ParE is a plasmid stabilization protein from Pseudomonadota, known as the toxin of a toxin–antitoxin pair. The site considered here combines a helical surface rich in aromatic residues with neighboring strands and loops.

Target sequence: MVKPWRLTPLAEGNLADIAVWTVDGFGQAQAIHYRDALIARINALAAGVLPHPRPCSVLMQPRSSISRLTYFREGGHYIIMRETDELLEIIGFLHESSNLPDLLEALS

The starting binder is a 116-residue nanobody: EVQLVESGGGLVQPGRSLTLSCAASGFTVSSNMMGWYRQAPGKQRELVAAIDGDIPYYADSVKGRFTISRDNAKNSIYLQMNSLRPEDTALYYCAAGIYDTRKYYWGQGTQVTVSS

Predicted complex (target, then binder):
């Protein structure tokens, strides 16, 4: 049984931004392909397939922070998530070169 | 400054293989979208292959024959072209999409000619 999942409005915006930029430079086919890879990863995570997501606190070092968020790297982006027993919520897609500690703190 | 320098093009017979190389400077290939375009005379430039992180993409016309890869230590990408056909004849360009600046760059191109 695959756990249901959804995108927050922020995650929807992140995904749209990635798509617009990718279409402008590399075209629609690449944009669709990359989006489909991100969605396929989310489906695998919702099904509990290994490897599992890791706590975002690992990315927030050396800052002392308690975060209930997890992440998984797919392509050039970190998929940021919050998981409960009943729902996998996709919080955002952050590019690997961004200032992750600041962005993750703001999301927490 | 961003530079992309392609190499490895040449004249080959149908059915043979070539490897194209693209050396990048001014940015890190591993952190950005990279790709190979080609343009044949009288045709529009088309995306042949791309890679973002570990996610490769291939145009239908080359799927199964071409492989894009990345060498982070050399800051380079490659296109392995197997089972070449005359319709693969084109000028092949390395391309980069830089996420932080939202800019795109192309190299000068390397000619691949597949002919008997």

Numbering runs sequentially along each chain and follows no antibody scheme. Every structure and binding outcome here comes from computation, not measurement.

Initially, the binder's CDR2 lies against target A29, Q30, H33, Y34 and A37, while CDR3 covers target W21 and reaches H95 and S97. CDR1 and the framework help enclose target F26. Each variant is built on the best design so far, called the current lead, and compared with it.

## Variant 1: Y99Q

Binder Y99, in CDR3, rests against target W21 and H95. The Y99Q mutant is predicted to bind less avidly than the current lead. No reliable pose emerges, so its contacts are unknown, but glutamine may be a poor substitute for a broad ring between two aromatic neighbors.

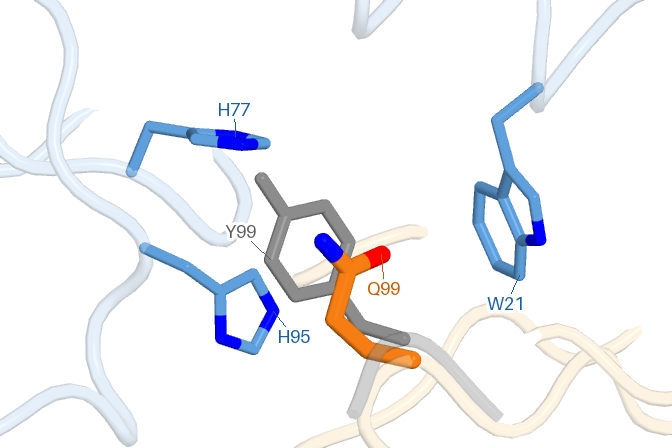
Y99Q beside target W21, H77 and H95, with the old side chain gray, the new one orange and target residues blue. Throughout, dashed lines are the polar contacts of just the one model drawn; a bond that most other predictions lack is treated as absent in the text.

## Variant 2: G35R

Binder G35, in CDR1, only grazes target F26. G35R is expected to lower affinity. The complex cannot be modelled with confidence, perhaps because a long, charged side chain has no room here.

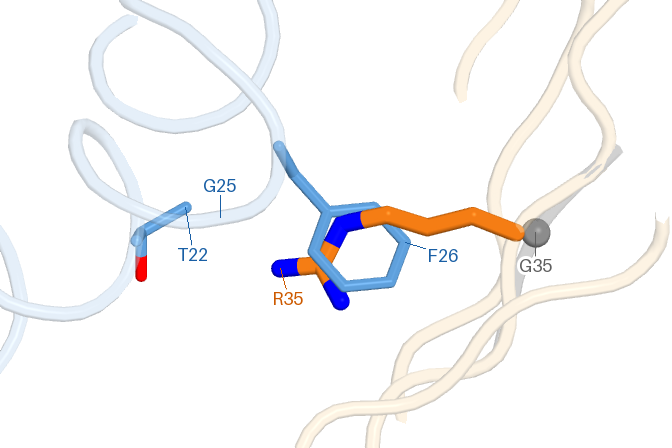
G35R laid onto the earlier design's pose, with target T22, G25 and F26.

## Variant 3: Y99M

Methionine now replaces the binder tyrosine that meets target W21 and H95. The computed result for Y99M is a loss in binding relative to the current lead. The pose is again uncertain, and hydrophobicity alone seems insufficient to replace the ring.

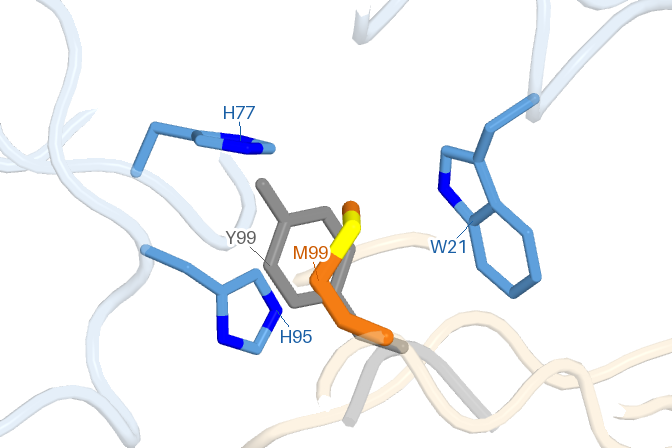
Y99M with target W21, H77 and H95.

## Variant 4: D54R

Binder D54, in CDR2, makes marginal contact with target G75. In the modelled complex, D54R binds less favorably than the current lead. The change reverses a charge and adds bulk, but without a dependable pose the cause remains open.

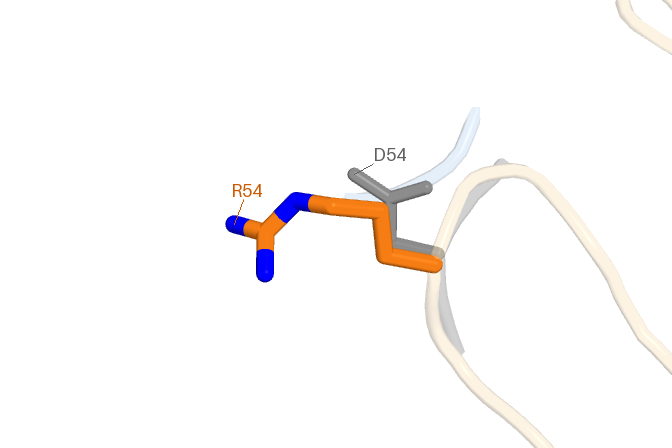
D54R, with no target residue close enough to be drawn.

## Variant 5: D52Q

Binder D52, in CDR2, sits against target Y34. D52Q greatly improves predicted binding and becomes the current lead.

Q52 keeps that contact and forms a hydrogen bond to target Q30. Elsewhere, binder D54 bonds to the backbone of target G75 and binder A95 meets target F26, while binder D100 loses its bond to target S97. A longer, neutral amide probably suits this aromatic neighborhood better than a carboxylate, which is costly to shield from water.

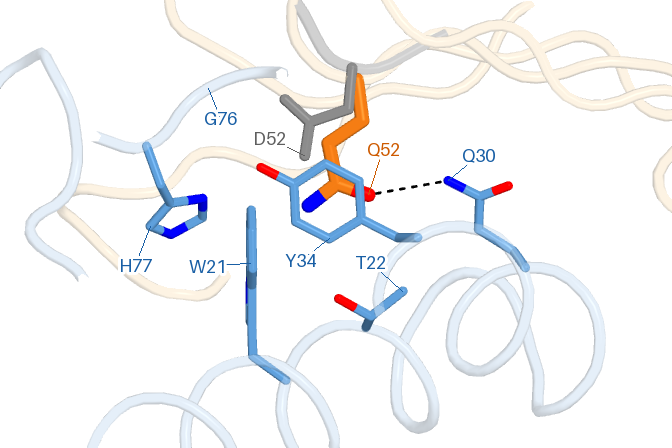
D52Q among target W21, T22, Q30, Y34, G76 and H77.

## Variant 6: Y104H

Binder Y104, in CDR3, contacts target W21, D24, G25 and F26, with hydrogen bonds to W21 and G25. With Y104H in place, the binder is predicted to bind about the same, and the lead stands.

Histidine retains the backbone bond to target G25 and most of the packing, but gives up target F26 and the bonds to W21. A new bond from binder S31 to target S97 may offset those losses.

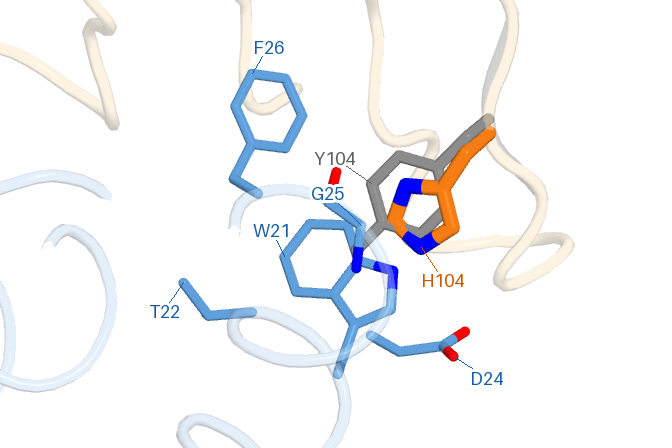
Y104H with target W21, T22, D24, G25 and F26.

## Variant 7: Y57F

Binder Y57, in CDR2, lies along target A29, Q30 and H33. The Y57F mutant is predicted to bind much as the current lead does and is not kept. Phenylalanine touches the same residues, suggesting that the hydroxyl contributes little.

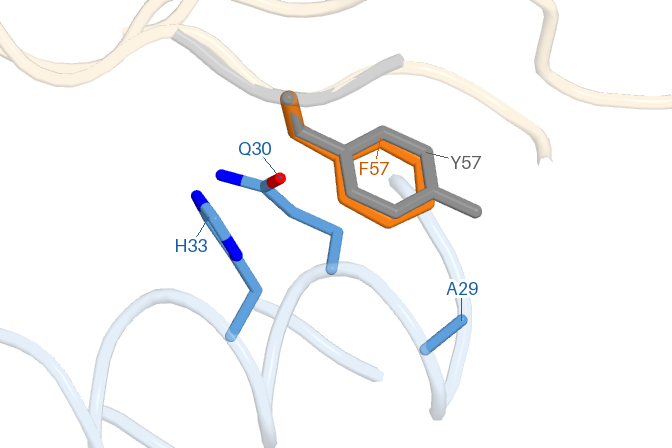
Y57F beside target A29, Q30 and H33.

## Variant 8: G53Q

Binder G53, in CDR2, brushes target G75 and G76. G53Q is expected to lower affinity sharply. No trustworthy pose results. The close approach to the target loop may leave little space, or CDR2 may need glycine's backbone freedom.

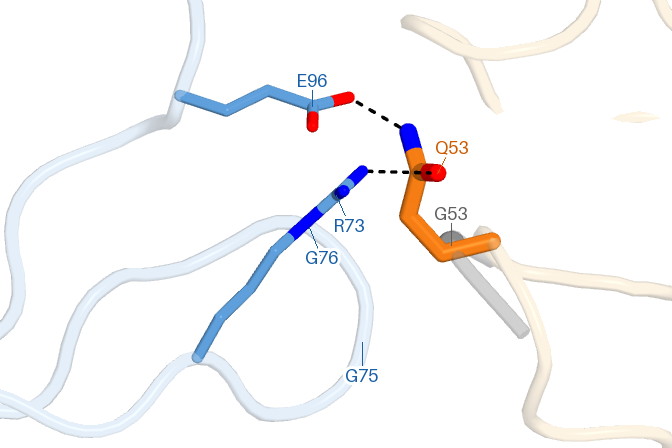
G53Q with target R73, G75, G76 and E96.

## Variant 9: I98V

Binder I98, in CDR3, scarcely reaches target W21. For I98V, the computed result is a gain in binding, making it the current lead with D52Q retained.

Valine hardly touches target W21 either, so the effect appears indirect, perhaps a small resettling of the binder. Binder S31 gains contact with target E96 and a hydrogen bond to S97, and binder M33 trades target W21 for Q30. Binder D54 no longer sits near the like charge of target E74, although binder Q52 loses its bond to target Q30.

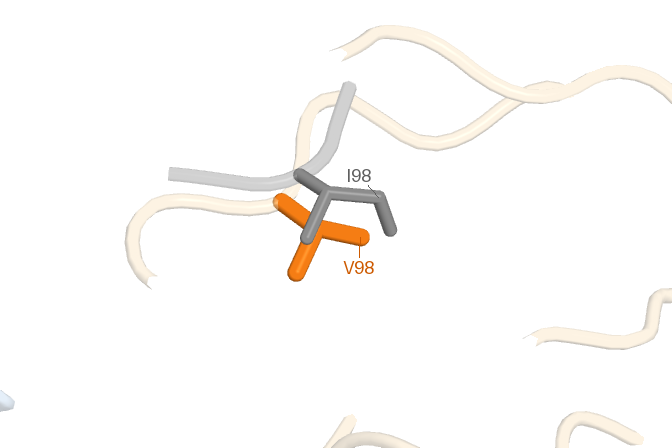
I98V, with no target residue near enough to appear.

## Variant 10: R102K

Binder R102, in CDR3, now only skims target W21. In the modelled complex, R102K binds about as favorably as the current lead and is not adopted. Lysine is equally peripheral and keeps the positive charge, which likely explains the parity.

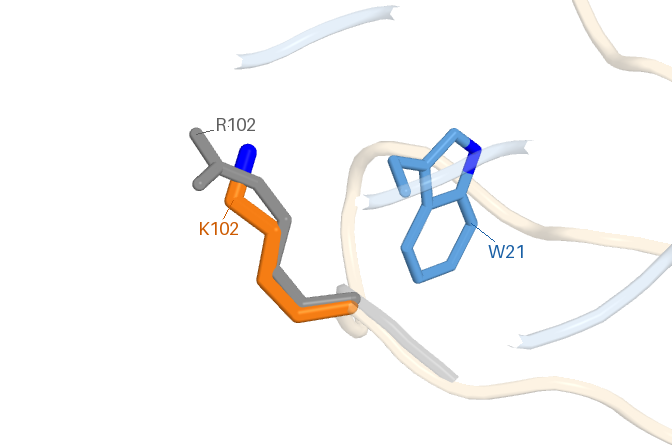
R102K near target W21.

## Variant 11: Q52S+Y99T

Binder Q52 contacts target Y34 and G76, while binder Y99 now lies against target H95, S97 and S98. Q52S+Y99T greatly weakens predicted binding. The binder cannot be placed reliably. Shortening both side chains may remove support from two loops, but the pair does not reveal each change's share.

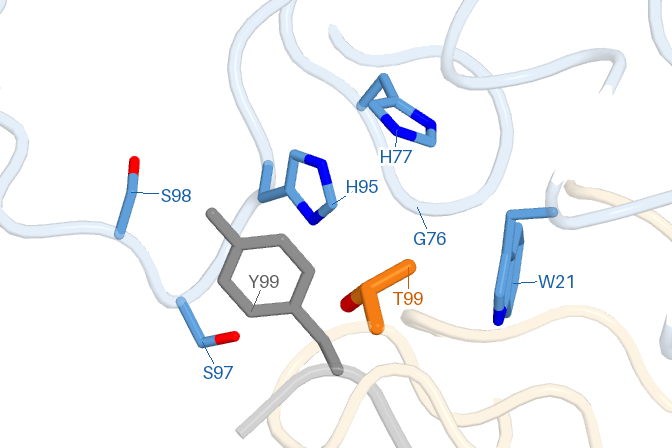
The Y99T change of the pair, with target W21, G76, H77, H95, S97 and S98.

## Variant 12: P56T+Y104H

Binder P56, in CDR2, hydrogen-bonds through its backbone to target H33. Binder Y104 bonds to target W21 and rests on W21, G25 and F26. With P56T+Y104H in place, the binder is predicted to bind better, and both changes join the current lead.

T56 preserves the backbone bond. H104 bonds to the backbone of target W21 and adds target D24 to the packing. Binder L47 gains target Q30, while binder Y37 loses its packing against target F26. Replacing proline may relax CDR2, but P56T is not tested alone and Y104H was neutral on a different lead, so neither can take sole credit.

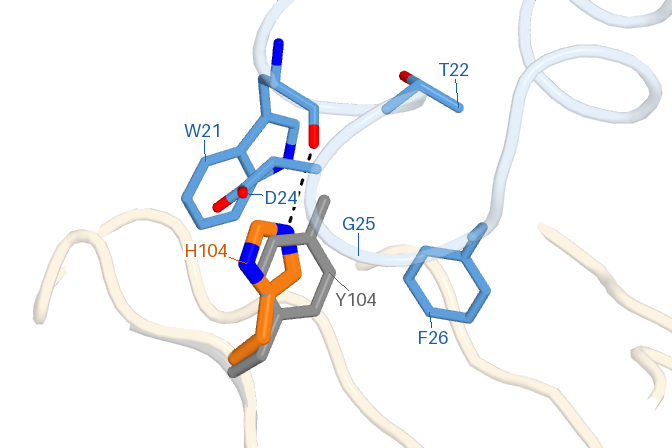
The Y104H change of the pair, with target W21, T22, D24, G25 and F26.

## Variant 13: Y99T

Threonine replaces binder Y99, which spans target H95, S97 and S98, this time as a single change. The Y99T mutant is predicted to bind less avidly than the current lead. T99 touches and hydrogen-bonds to target H95 only, and binder S31 loses its bond to target S97. The new bond apparently cannot make up for the ring's reach.

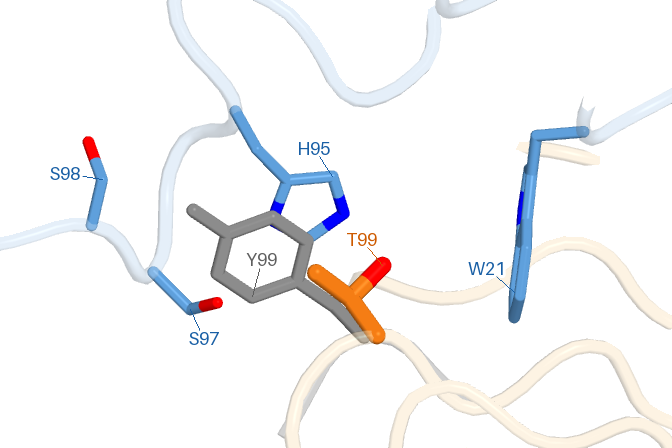
Y99T with target W21, H95, S97 and S98.

## Variant 14: G53P

Binder G53 lightly contacts target G75. G53P is expected to lower affinity.

Proline presses against target G75 and G76, and binder Y37 regains target F26. However, binder S31, L47 and Q52 lose interactions with target S97, Q30 and G76, respectively. As with glutamine, added bulk or a restricted backbone may disturb the wider fit.

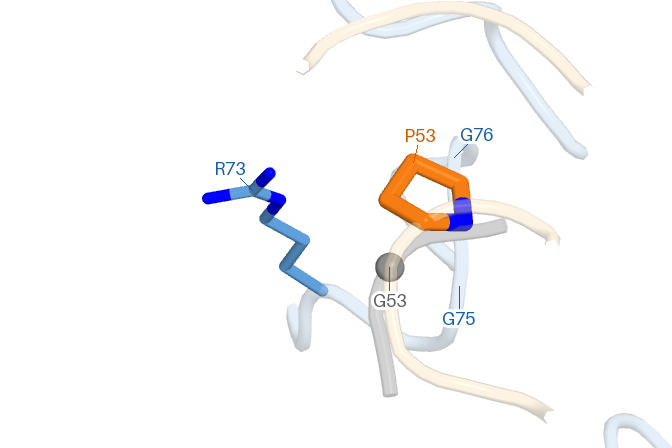
G53P beside target R73, G75 and G76.

## Variant 15: H104A

Binder H104 nestles among target W21, D24, G25 and F26 and bonds to the W21 backbone. The computed result for H104A is a large loss in binding.

Alanine makes no lasting target contact, and binder Y99 loses target S97, although binder Y37 recovers target F26. A methyl group is probably too small for a space that tyrosine or histidine can fill.

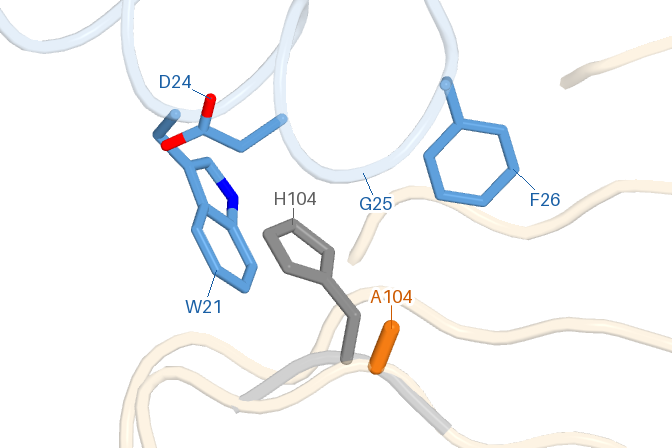
H104A with target W21, D24, G25 and F26.

## Variant 16: I55L

Binder I55, in CDR2, bridges target Y34, A37, E74 and G75. In the modelled complex, I55L binds about as favorably as the current lead, which stays unchanged. Leucine reaches the same residues, so hydrophobic bulk seems to matter more than branching.

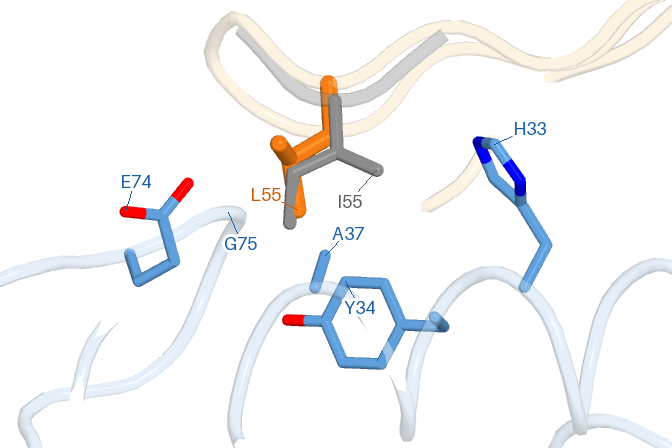
I55L among target H33, Y34, A37, E74 and G75.

## Variant 17: Y99F

This change removes the hydroxyl from binder Y99, the neighbor of target H95, S97 and S98. Y99F has essentially no effect on predicted binding and is not carried forward. Phenylalanine preserves those contacts. Set beside the predicted losses with glutamine, methionine and threonine, this points to the aromatic ring as the useful feature.

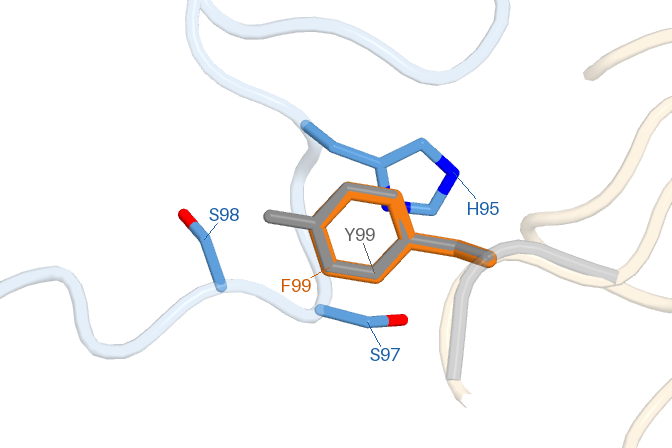
Y99F with target H95, S97 and S98.

## The final design and what the predictions favor

The best design carries D52Q+P56T+I98V+Y104H. It is predicted to bind far better than the starting nanobody, with a confidently modelled interface.

Final sequence: EVQLVESGGGLVQPGRSLTLSCAASGFTVSSNMMGWYRQAPGKQRELVAAIQGDITYYADSVKGRFTISRDNAKNSIYLQMNSLRPEDTALYYCAAGVYDTRKHYWGQGTQVTVSS

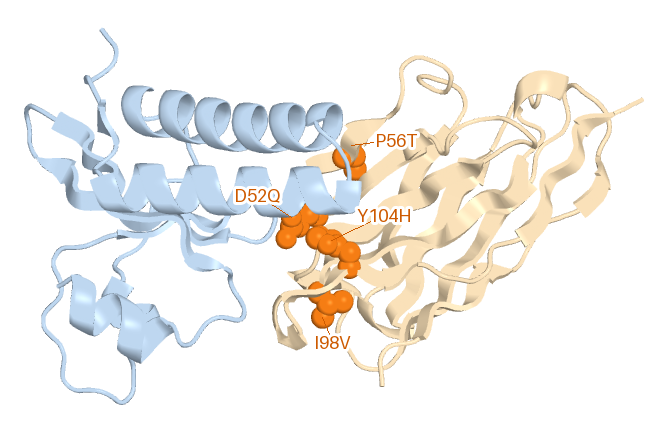
The final complex, with the target pale blue, the binder pale orange and the side chains that differ from the start as orange spheres.

The predictions favor two rings in CDR3. Binder position 104 takes histidine or tyrosine against target W21 and the D24 to F26 stretch, and position 99 takes tyrosine or phenylalanine against target H95, S97 and S98. Valine is preferred to isoleucine at binder position 98, apparently indirectly, while position 102 accepts arginine or lysine.

In CDR2, they favor neutral glutamine at position 52 beside target Y34, isoleucine or leucine at 55, and an aromatic ring at 57 along the target helix. Binder position 56 bonds through its backbone, with threonine favored in the company of H104. Binder S31 holds target H95 to S97, and binder M33, Y37, L47 and A95 surround target G25 and F26, though these binder positions are not varied.

The changes to avoid, by these predictions, are removing the ring at binder position 99 or 104, replacing G53 with glutamine or proline, and introducing arginine at 35 or 54.